# Nanobody variants against Na(+)-translocating NADH-quinone reductase subunit F

The nanobody covers a surface of Na(+)-translocating NADH-quinone reductase subunit F where hydrophobic strand residues lie beside a helix, bordered by loops and charged side chains. All structures and binding effects described here are model predictions, and experiments might show otherwise.

Target sequence: MGEKLTKQELHNLAMNIVGKQLEADGYEFLGVNSKLKTDPQFVALKSKVLHFVIVRAVSYPQDAQAYDPVLMNVIKEHADKFEAKTYYAGVGLGHGSDYGKPVLKDEDYTLVYKGLQEIL

Starting nanobody: EVQLVESGGGVVQPGGSLRLSCAASGFTLSSYIMYWYRQAAGIERELIARIFRGGETDYVDSVKGRFTISRDNSENTMYLQMNSLRAEDTGLYYCAKASVTELGLVLDIWGQGTLVTVSS

Co-folded model of the target and the binder:
Amino acid sequence: MGEKLTKQELHNLAMNIVGKQLEADGYEFLGVNSKLKTDPQFVALKSKVLHFVIVRAVSYPQDAQAYDPVLMNVIKEHADKFEAKTYYAGVGLGHGSDYGKPVLKDEDYTLVYKGLQEIL
Amino acid sequence: EVQLVESGGGVVQPGGSLRLSCAASGFTLSSYIMYWYRQAAGIERELIARIFRGGETDYVDSVKGRFTISRDNSENTMYLQMNSLRAEDTGLYYCAKASVTELGLVLDIWGQGTLVTVSS
């Protein structure tokens, strides 16, 4: 029986997924923060636009694109002071074959990630 | 020991020009995103221009085309060239250093400000 990923390990997994996509899309990383309960996870620059990227690991099959609008607005208000734009990156993660079980270390898992959602 | 010092403010007629300087000590100016802000009496400070670590510049619409930010790395100094000055440009002008933190960005070092008065 495989070892269950911790909350921090799930967060790091989600960040790695988002970070690899950002890197592939040509973003320059200015800051990376994996500490739980702090935001943003990434401060990144592309085409003179500063991006605050908030990453959340969400248990599949819950809707990974659903975010907390109150929290995201607080972050956006701070980012606006720097002419930075705010994005939510929800990453759906689930056990590879039984979504009632936790994601296990070193085993396949279900992944749903549909990219960045700008907070307007 | 870590300081920003603005200079070059003064009284100028509408349509005139001024060049502000922001001299940095205790840190390398080109390693950070640097900002120019201004503050009119009774109003919160407003962002007007910024220069990224790679030297790219960005401006708010109200000053675009009239103001130019530049940097001399050998003198560790940032400049703001202000042309076609208007009465509404009157205010106290500040330079500030951005640092990447767990909250995204903060402006952790500010200069004392230099006063620009545009009047006939």

Numbering is sequential along each chain and follows no antibody scheme. Each trial mutates the current lead, the best design so far, and is compared with it.

## CDR3 and CDR2 at the helix and strands

In trial 1, Gly104Val is predicted to destabilize the complex. This CDR3 glycine only grazes target Asp39, Pro40, Val43 and Phe52. A branched side chain may crowd them, although the variant has no reliable pose to confirm this.

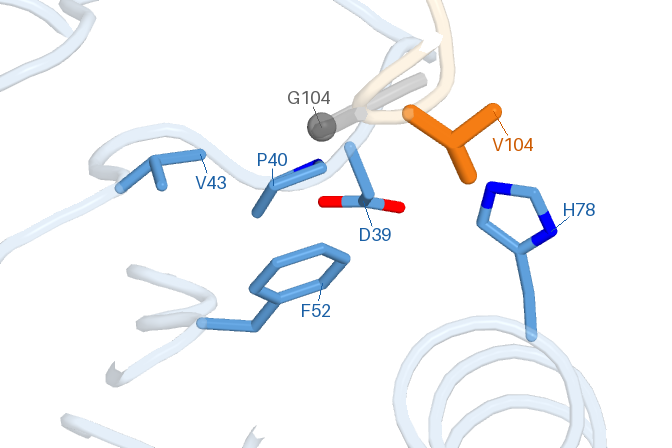
Gly104Val near target Asp39, Pro40, Val43, Phe52 and His78, with the old side chain gray, the new one orange and target residues blue. The close-ups each come from a single predicted structure, whose polar contacts are dashed; the text follows the consensus of the predictions, so the two can differ.

Trial 2 combines Phe52Tyr with Leu105Phe, and predicted affinity is lower. Binder Phe52, in CDR2, originally rests against target Leu45, Lys48 and Leu50, while CDR3 Leu105 contacts target Phe52 and Phe82. Both mutations add bulk, but the variant's placement is uncertain and their effects cannot be separated.

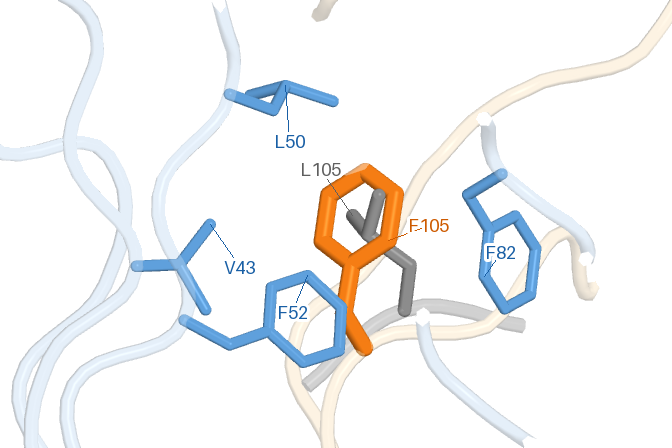
Leu105Phe with target Val43, Leu50, Phe52 and Phe82.

In trial 3, Glu102Trp with Leu105Phe reduces predicted binding. Tryptophan cannot preserve the salt bridge from CDR3 Glu102 to target Lys35, and no dependable pose emerges. Leu105Phe is common to both losing pairs, making it suspect, but it is never tested alone.

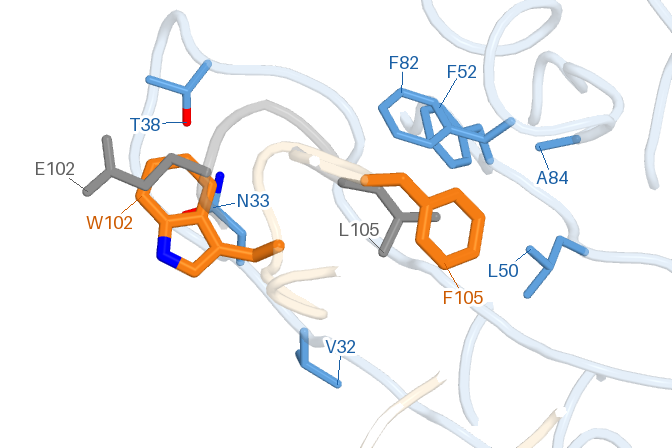
Glu102Trp and Leu105Phe, overlaid on the earlier pose, with target residues including Asn33, Thr38, Phe52 and Phe82.

Leu107Pro, in trial 4, is predicted to be deleterious. The CDR3 leucine lies against target Phe82. Proline restricts the backbone and might distort the loop, but its contacts cannot be modelled with confidence.

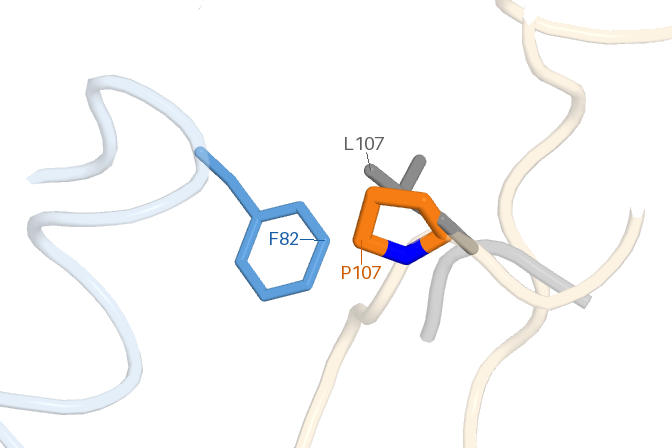
Leu107Pro, overlaid on the earlier pose, beside target Phe82.

## CDR1 and the interface margins

Trial 5 introduces Gly54Tyr, and predicted binding is essentially unchanged. The CDR2 glycine has no persistent target contact, whereas tyrosine meets target Glu28. Binder Glu102 meanwhile loses its salt bridge to target Lys35, possibly offsetting the added packing. The mutation is not retained.

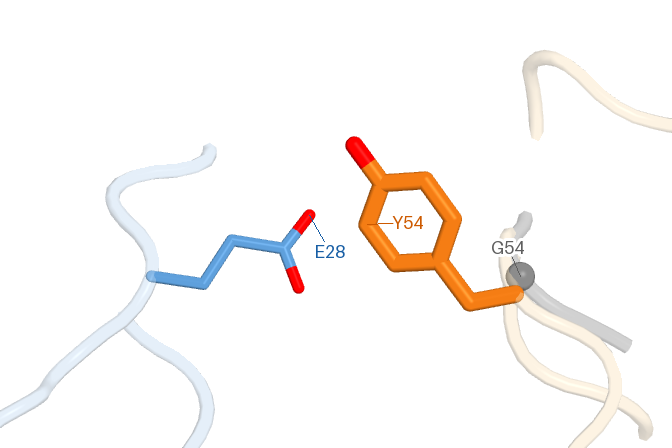
Gly54Tyr beside target Glu28.

With Ile33Tyr in trial 6, the modelled interface deteriorates. The CDR1 isoleucine makes a hydrophobic contact with target Leu50, where a longer, more polar ring may fit poorly. The variant cannot be placed reliably, and the starting design remains the current lead.

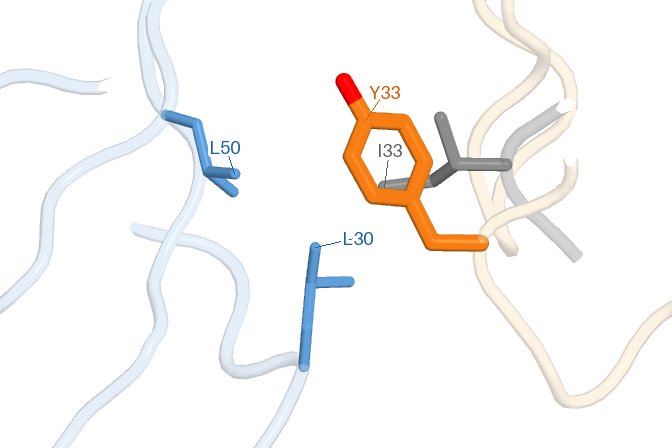
Ile33Tyr with target Leu30 and Leu50.

Trial 7 pairs Gly54Lys with Val106Thr, and predicted affinity is much higher. Lysine adds a glancing contact with target Glu28, while CDR3 Thr106 brushes target Phe82 as valine did. These sparse contacts do not explain so large a gain. Attraction to Glu28 and a more polar residue at 106 could each contribute. Both mutations are carried forward.

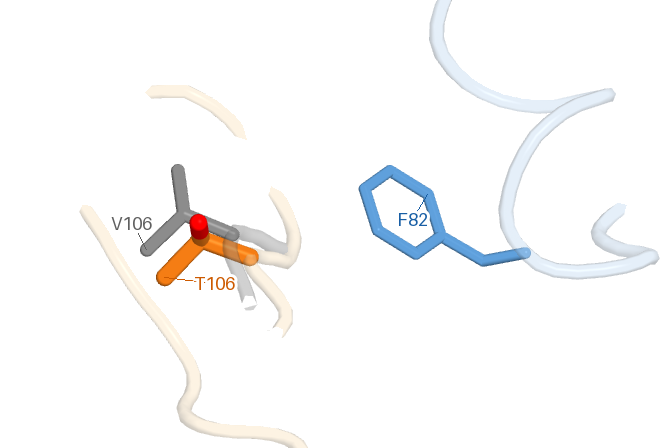
Val106Thr beside target Phe82.

In trial 8, Leu107Asn is predicted to stabilize the complex and joins the current lead. Asparagine preserves the contact with target Phe82, while binder Leu105 loses its packing against target Val43. The contacts leave the benefit unexplained, but position 107 apparently does not require a hydrophobic side chain.

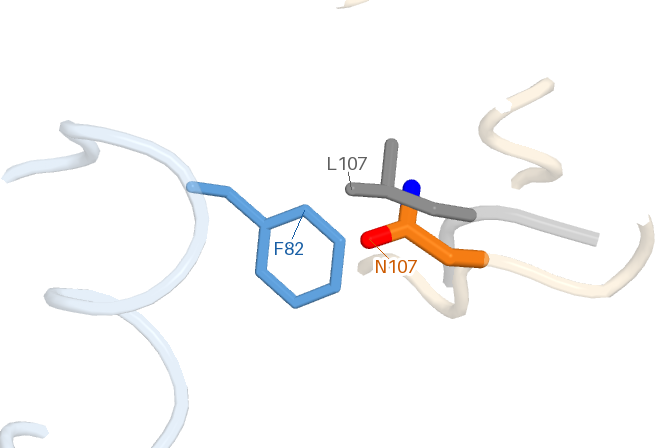
Leu107Asn beside target Phe82.

Thr101Ala, in trial 9, is predicted to be beneficial and is retained. This CDR3 position goes from no persistent contact to a marginal one with target Pro40. Binder Arg53 gains a hydrogen bond to the target Phe29 backbone, binder Val100 reaches target Gly31, and the binder Leu103 backbone trades its hydrogen bond with target His78 for one with the target Asp39 backbone. Binder Arg50 and Glu102 lose polar contacts with target Lys48 and Lys35, respectively. The smaller residue may act indirectly, letting the loop settle differently.

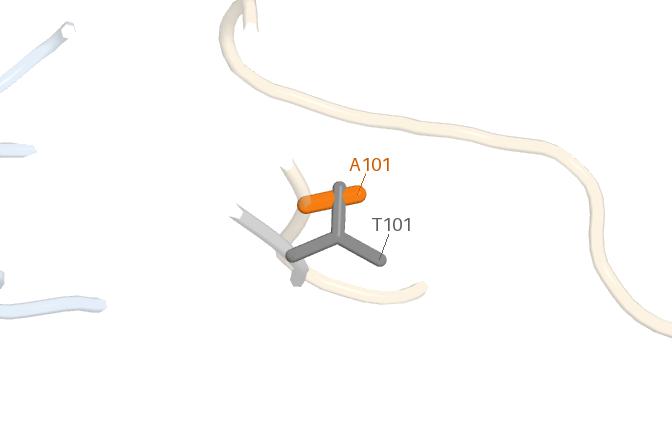
Thr101Ala, with no target residue near enough to be drawn.

## The strands around target Glu28 and Leu30

In trial 10, Lys54Tyr sharply reduces predicted binding. In the current lead, lysine lies against target Glu28. Tyrosine does too, although binder Glu102 loses contact with target Thr38. Since packing at Glu28 survives, the missing positive charge is a plausible cause, consistent with tyrosine being no better than glycine earlier.

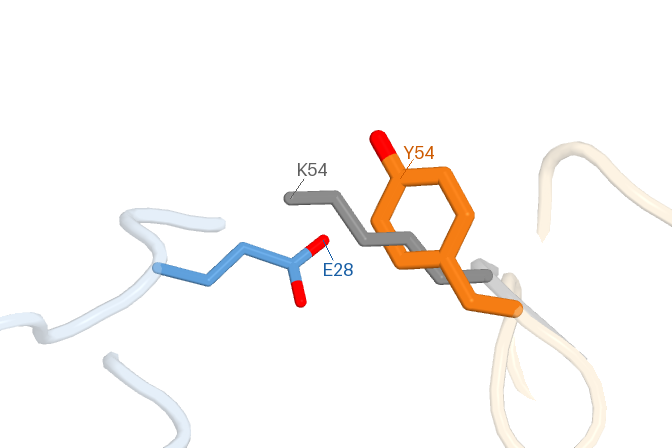
Lys54Tyr beside target Glu28.

Trial 11, Val100Trp, is predicted to destabilize the complex strongly. The CDR3 valine covers target Leu30, Gly31 and Val43; tryptophan leaves Leu30 and extends to target Val32 and Asn33. The backbone hydrogen bond between binder Leu103 and target Asp39 also disappears, suggesting that the bulky ring displaces the loop.

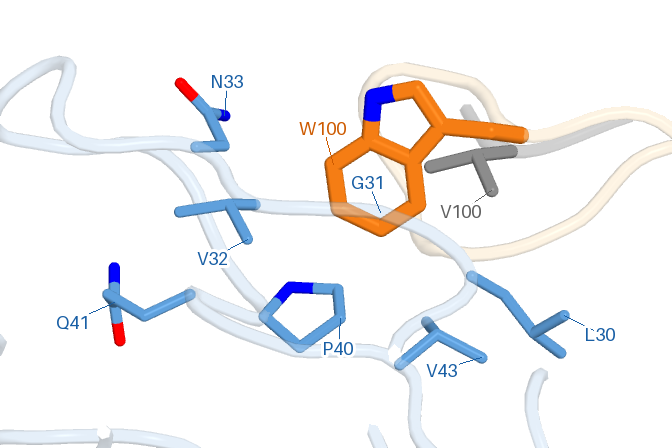
Val100Trp with target residues including Leu30, Gly31, Val32, Asn33 and Val43.

Lys54Arg, in trial 12, is predicted to be neutral. Arginine maintains the packing against target Glu28 and adds a salt bridge to it. Positive charge thus seems to matter more than a particular ion-pair geometry. The current lead keeps lysine.

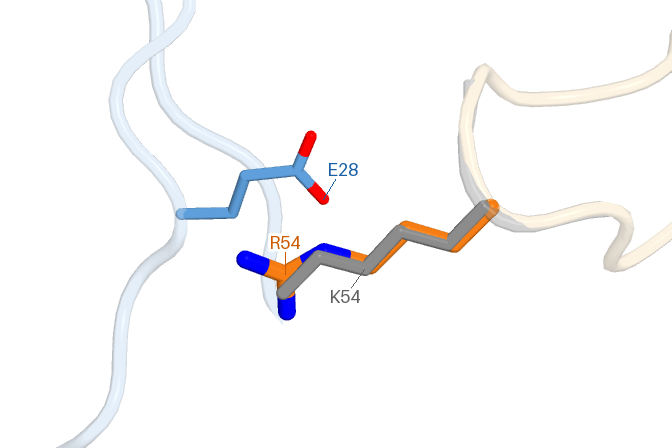
Lys54Arg beside target Glu28.

## The target's leucine patch and His78

With Phe52Gln in trial 13, the modelled interface deteriorates markedly. The binder's ring spans target Leu45, Lys48 and Leu50, whereas glutamine rests only on Leu45 and hydrogen-bonds to the Lys48 backbone. Binder Arg53 loses its bond to target Phe29, binder Lys54 its packing against target Glu28, and binder Asp58 approaches the like-charged target Glu83. The new hydrogen bond apparently cannot replace broad nonpolar contact.

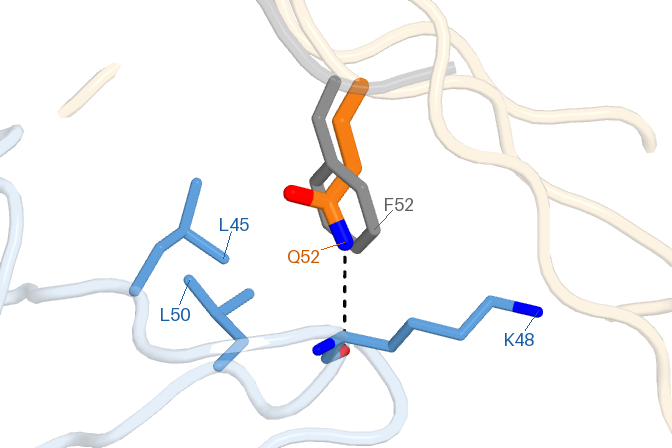
Phe52Gln with target Leu45, Lys48 and Leu50.

In trial 14, Leu103Gly gives much lower predicted affinity. The CDR3 backbone still bonds to target Asp39 and regains its bond to target His78, but side-chain packing against His78 is gone. Binder Arg53 and Lys54 again lose their contacts with target Phe29 and Glu28. Lost packing and greater loop flexibility may both contribute.

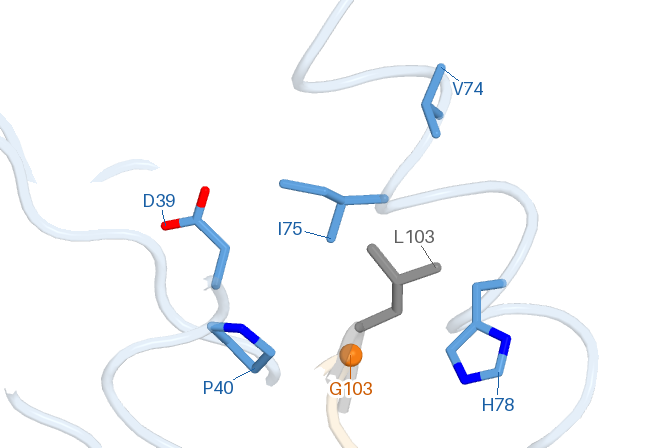
Leu103Gly with target Asp39, Pro40, Val74, Ile75 and His78.

Phe52Asp, in trial 15, is predicted to be highly deleterious. It removes the ring covering target Leu45, Lys48 and Leu50, and no trustworthy pose results. Burying a carboxylate against leucines would probably be costly, since they cannot replace its bonds to water.

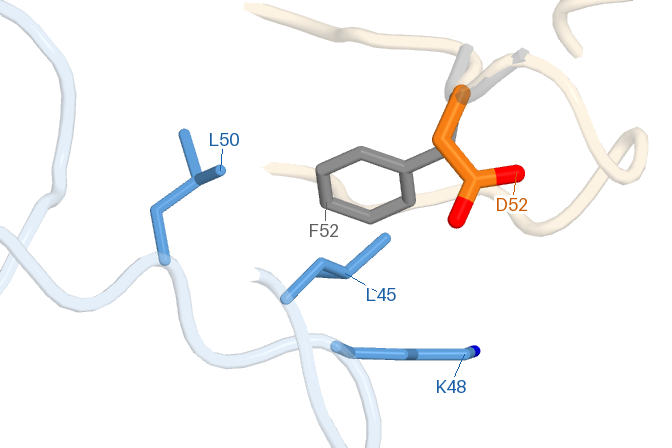
Phe52Asp, overlaid on the earlier pose, with target Leu45, Lys48 and Leu50.

Trial 16 introduces Phe52Val, and predicted binding is greatly reduced. Valine retains target Leu45 but misses Lys48 and Leu50, although binder Arg50 gains a hydrogen bond to the target Lys48 backbone. Hydrophobicity without sufficient reach appears inadequate here.

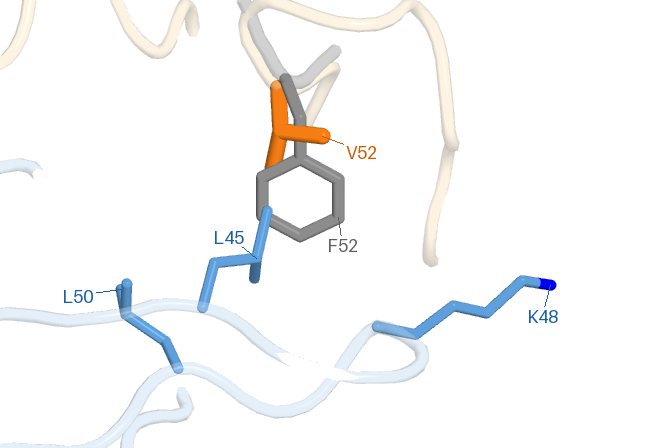
Phe52Val with target Leu45, Lys48 and Leu50.

In trial 17, Arg53Tyr and Thr57Glu together are predicted to destabilize the complex severely. At CDR2 position 53, tyrosine still contacts target Leu30, but exchanges the salt bridge to target Glu28 for packing and a hydrogen bond, and loses the bond to target Phe29. Binder Lys54 switches from packing against Glu28 to a salt bridge with it. Binder Glu57 keeps threonine's backbone bond to target Lys48. The contacts point toward position 53, but the added negative charge at 57 could also matter.

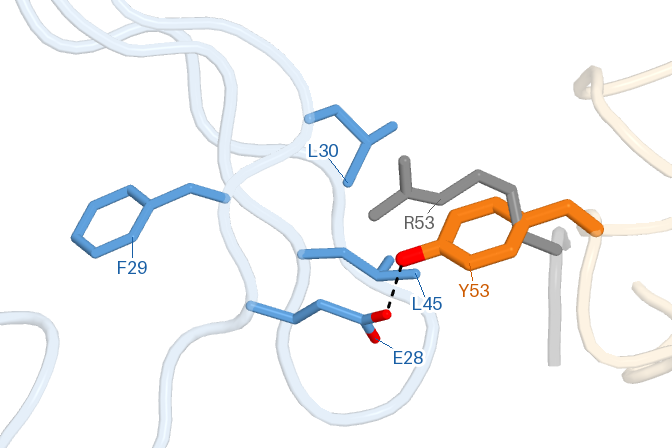
Arg53Tyr with target Glu28, Phe29, Leu30 and Leu45.

With Phe52Ile in trial 18, predicted affinity is far lower. Of the ring's partners, isoleucine keeps only target Leu45. Binder Arg50 gives up packing against target Glu83 and reaches target Leu50 and the Lys48 backbone. Binder Arg53 loses target Phe29 and Leu30, while binder Lys54 gains a salt bridge to target Glu28. A branched aliphatic group seems a poor substitute for the flat ring.

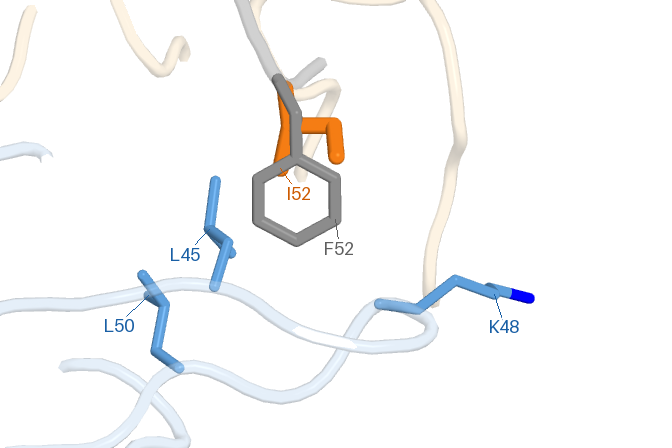
Phe52Ile with target Leu45, Lys48 and Leu50.

## The interface as a whole

The best design overall is that of trial 9, carrying Gly54Lys, Thr101Ala, Val106Thr and Leu107Asn. Its predicted binding is greatly improved over the start, and its interface is modelled with confidence.

Final nanobody: EVQLVESGGGVVQPGGSLRLSCAASGFTLSSYIMYWYRQAAGIERELIARIFRKGETDYVDSVKGRFTISRDNSENTMYLQMNSLRAEDTGLYYCAKASVAELGLTNDIWGQGTLVTVSS

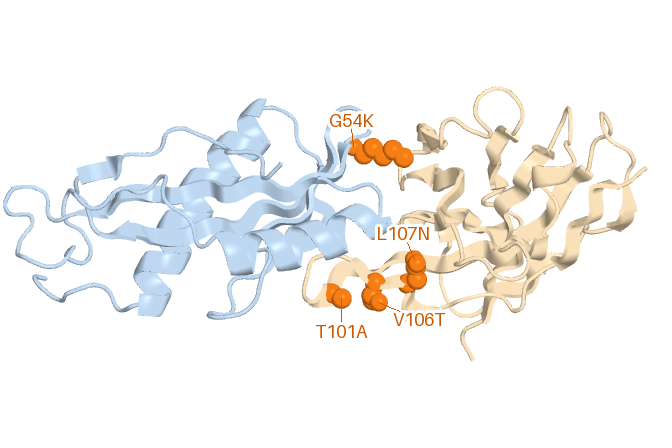
The final complex, with the target pale blue, the binder pale orange and side chains that differ from the start as orange spheres.

In CDR2, the predictions favor phenylalanine at 52 across target Leu45, Lys48 and Leu50, with positive charge near target Glu28 from lysine or arginine at 54 and probably arginine at 53. In CDR3, they favor compact Val100 on the target strands, small residues at 101 and 104, and Leu103 against target His78. Target Phe82 is covered by binder Tyr35, Leu47, Leu105 and Asn107, the last preferred over leucine.

The predictions argue against polar or aliphatic replacements at binder position 52, added bulk at 33, 100, 104 and possibly 105, glycine at 103 and proline at 107. An extra hydrogen bond or salt bridge does not reliably raise predicted affinity, particularly where existing packing is lost.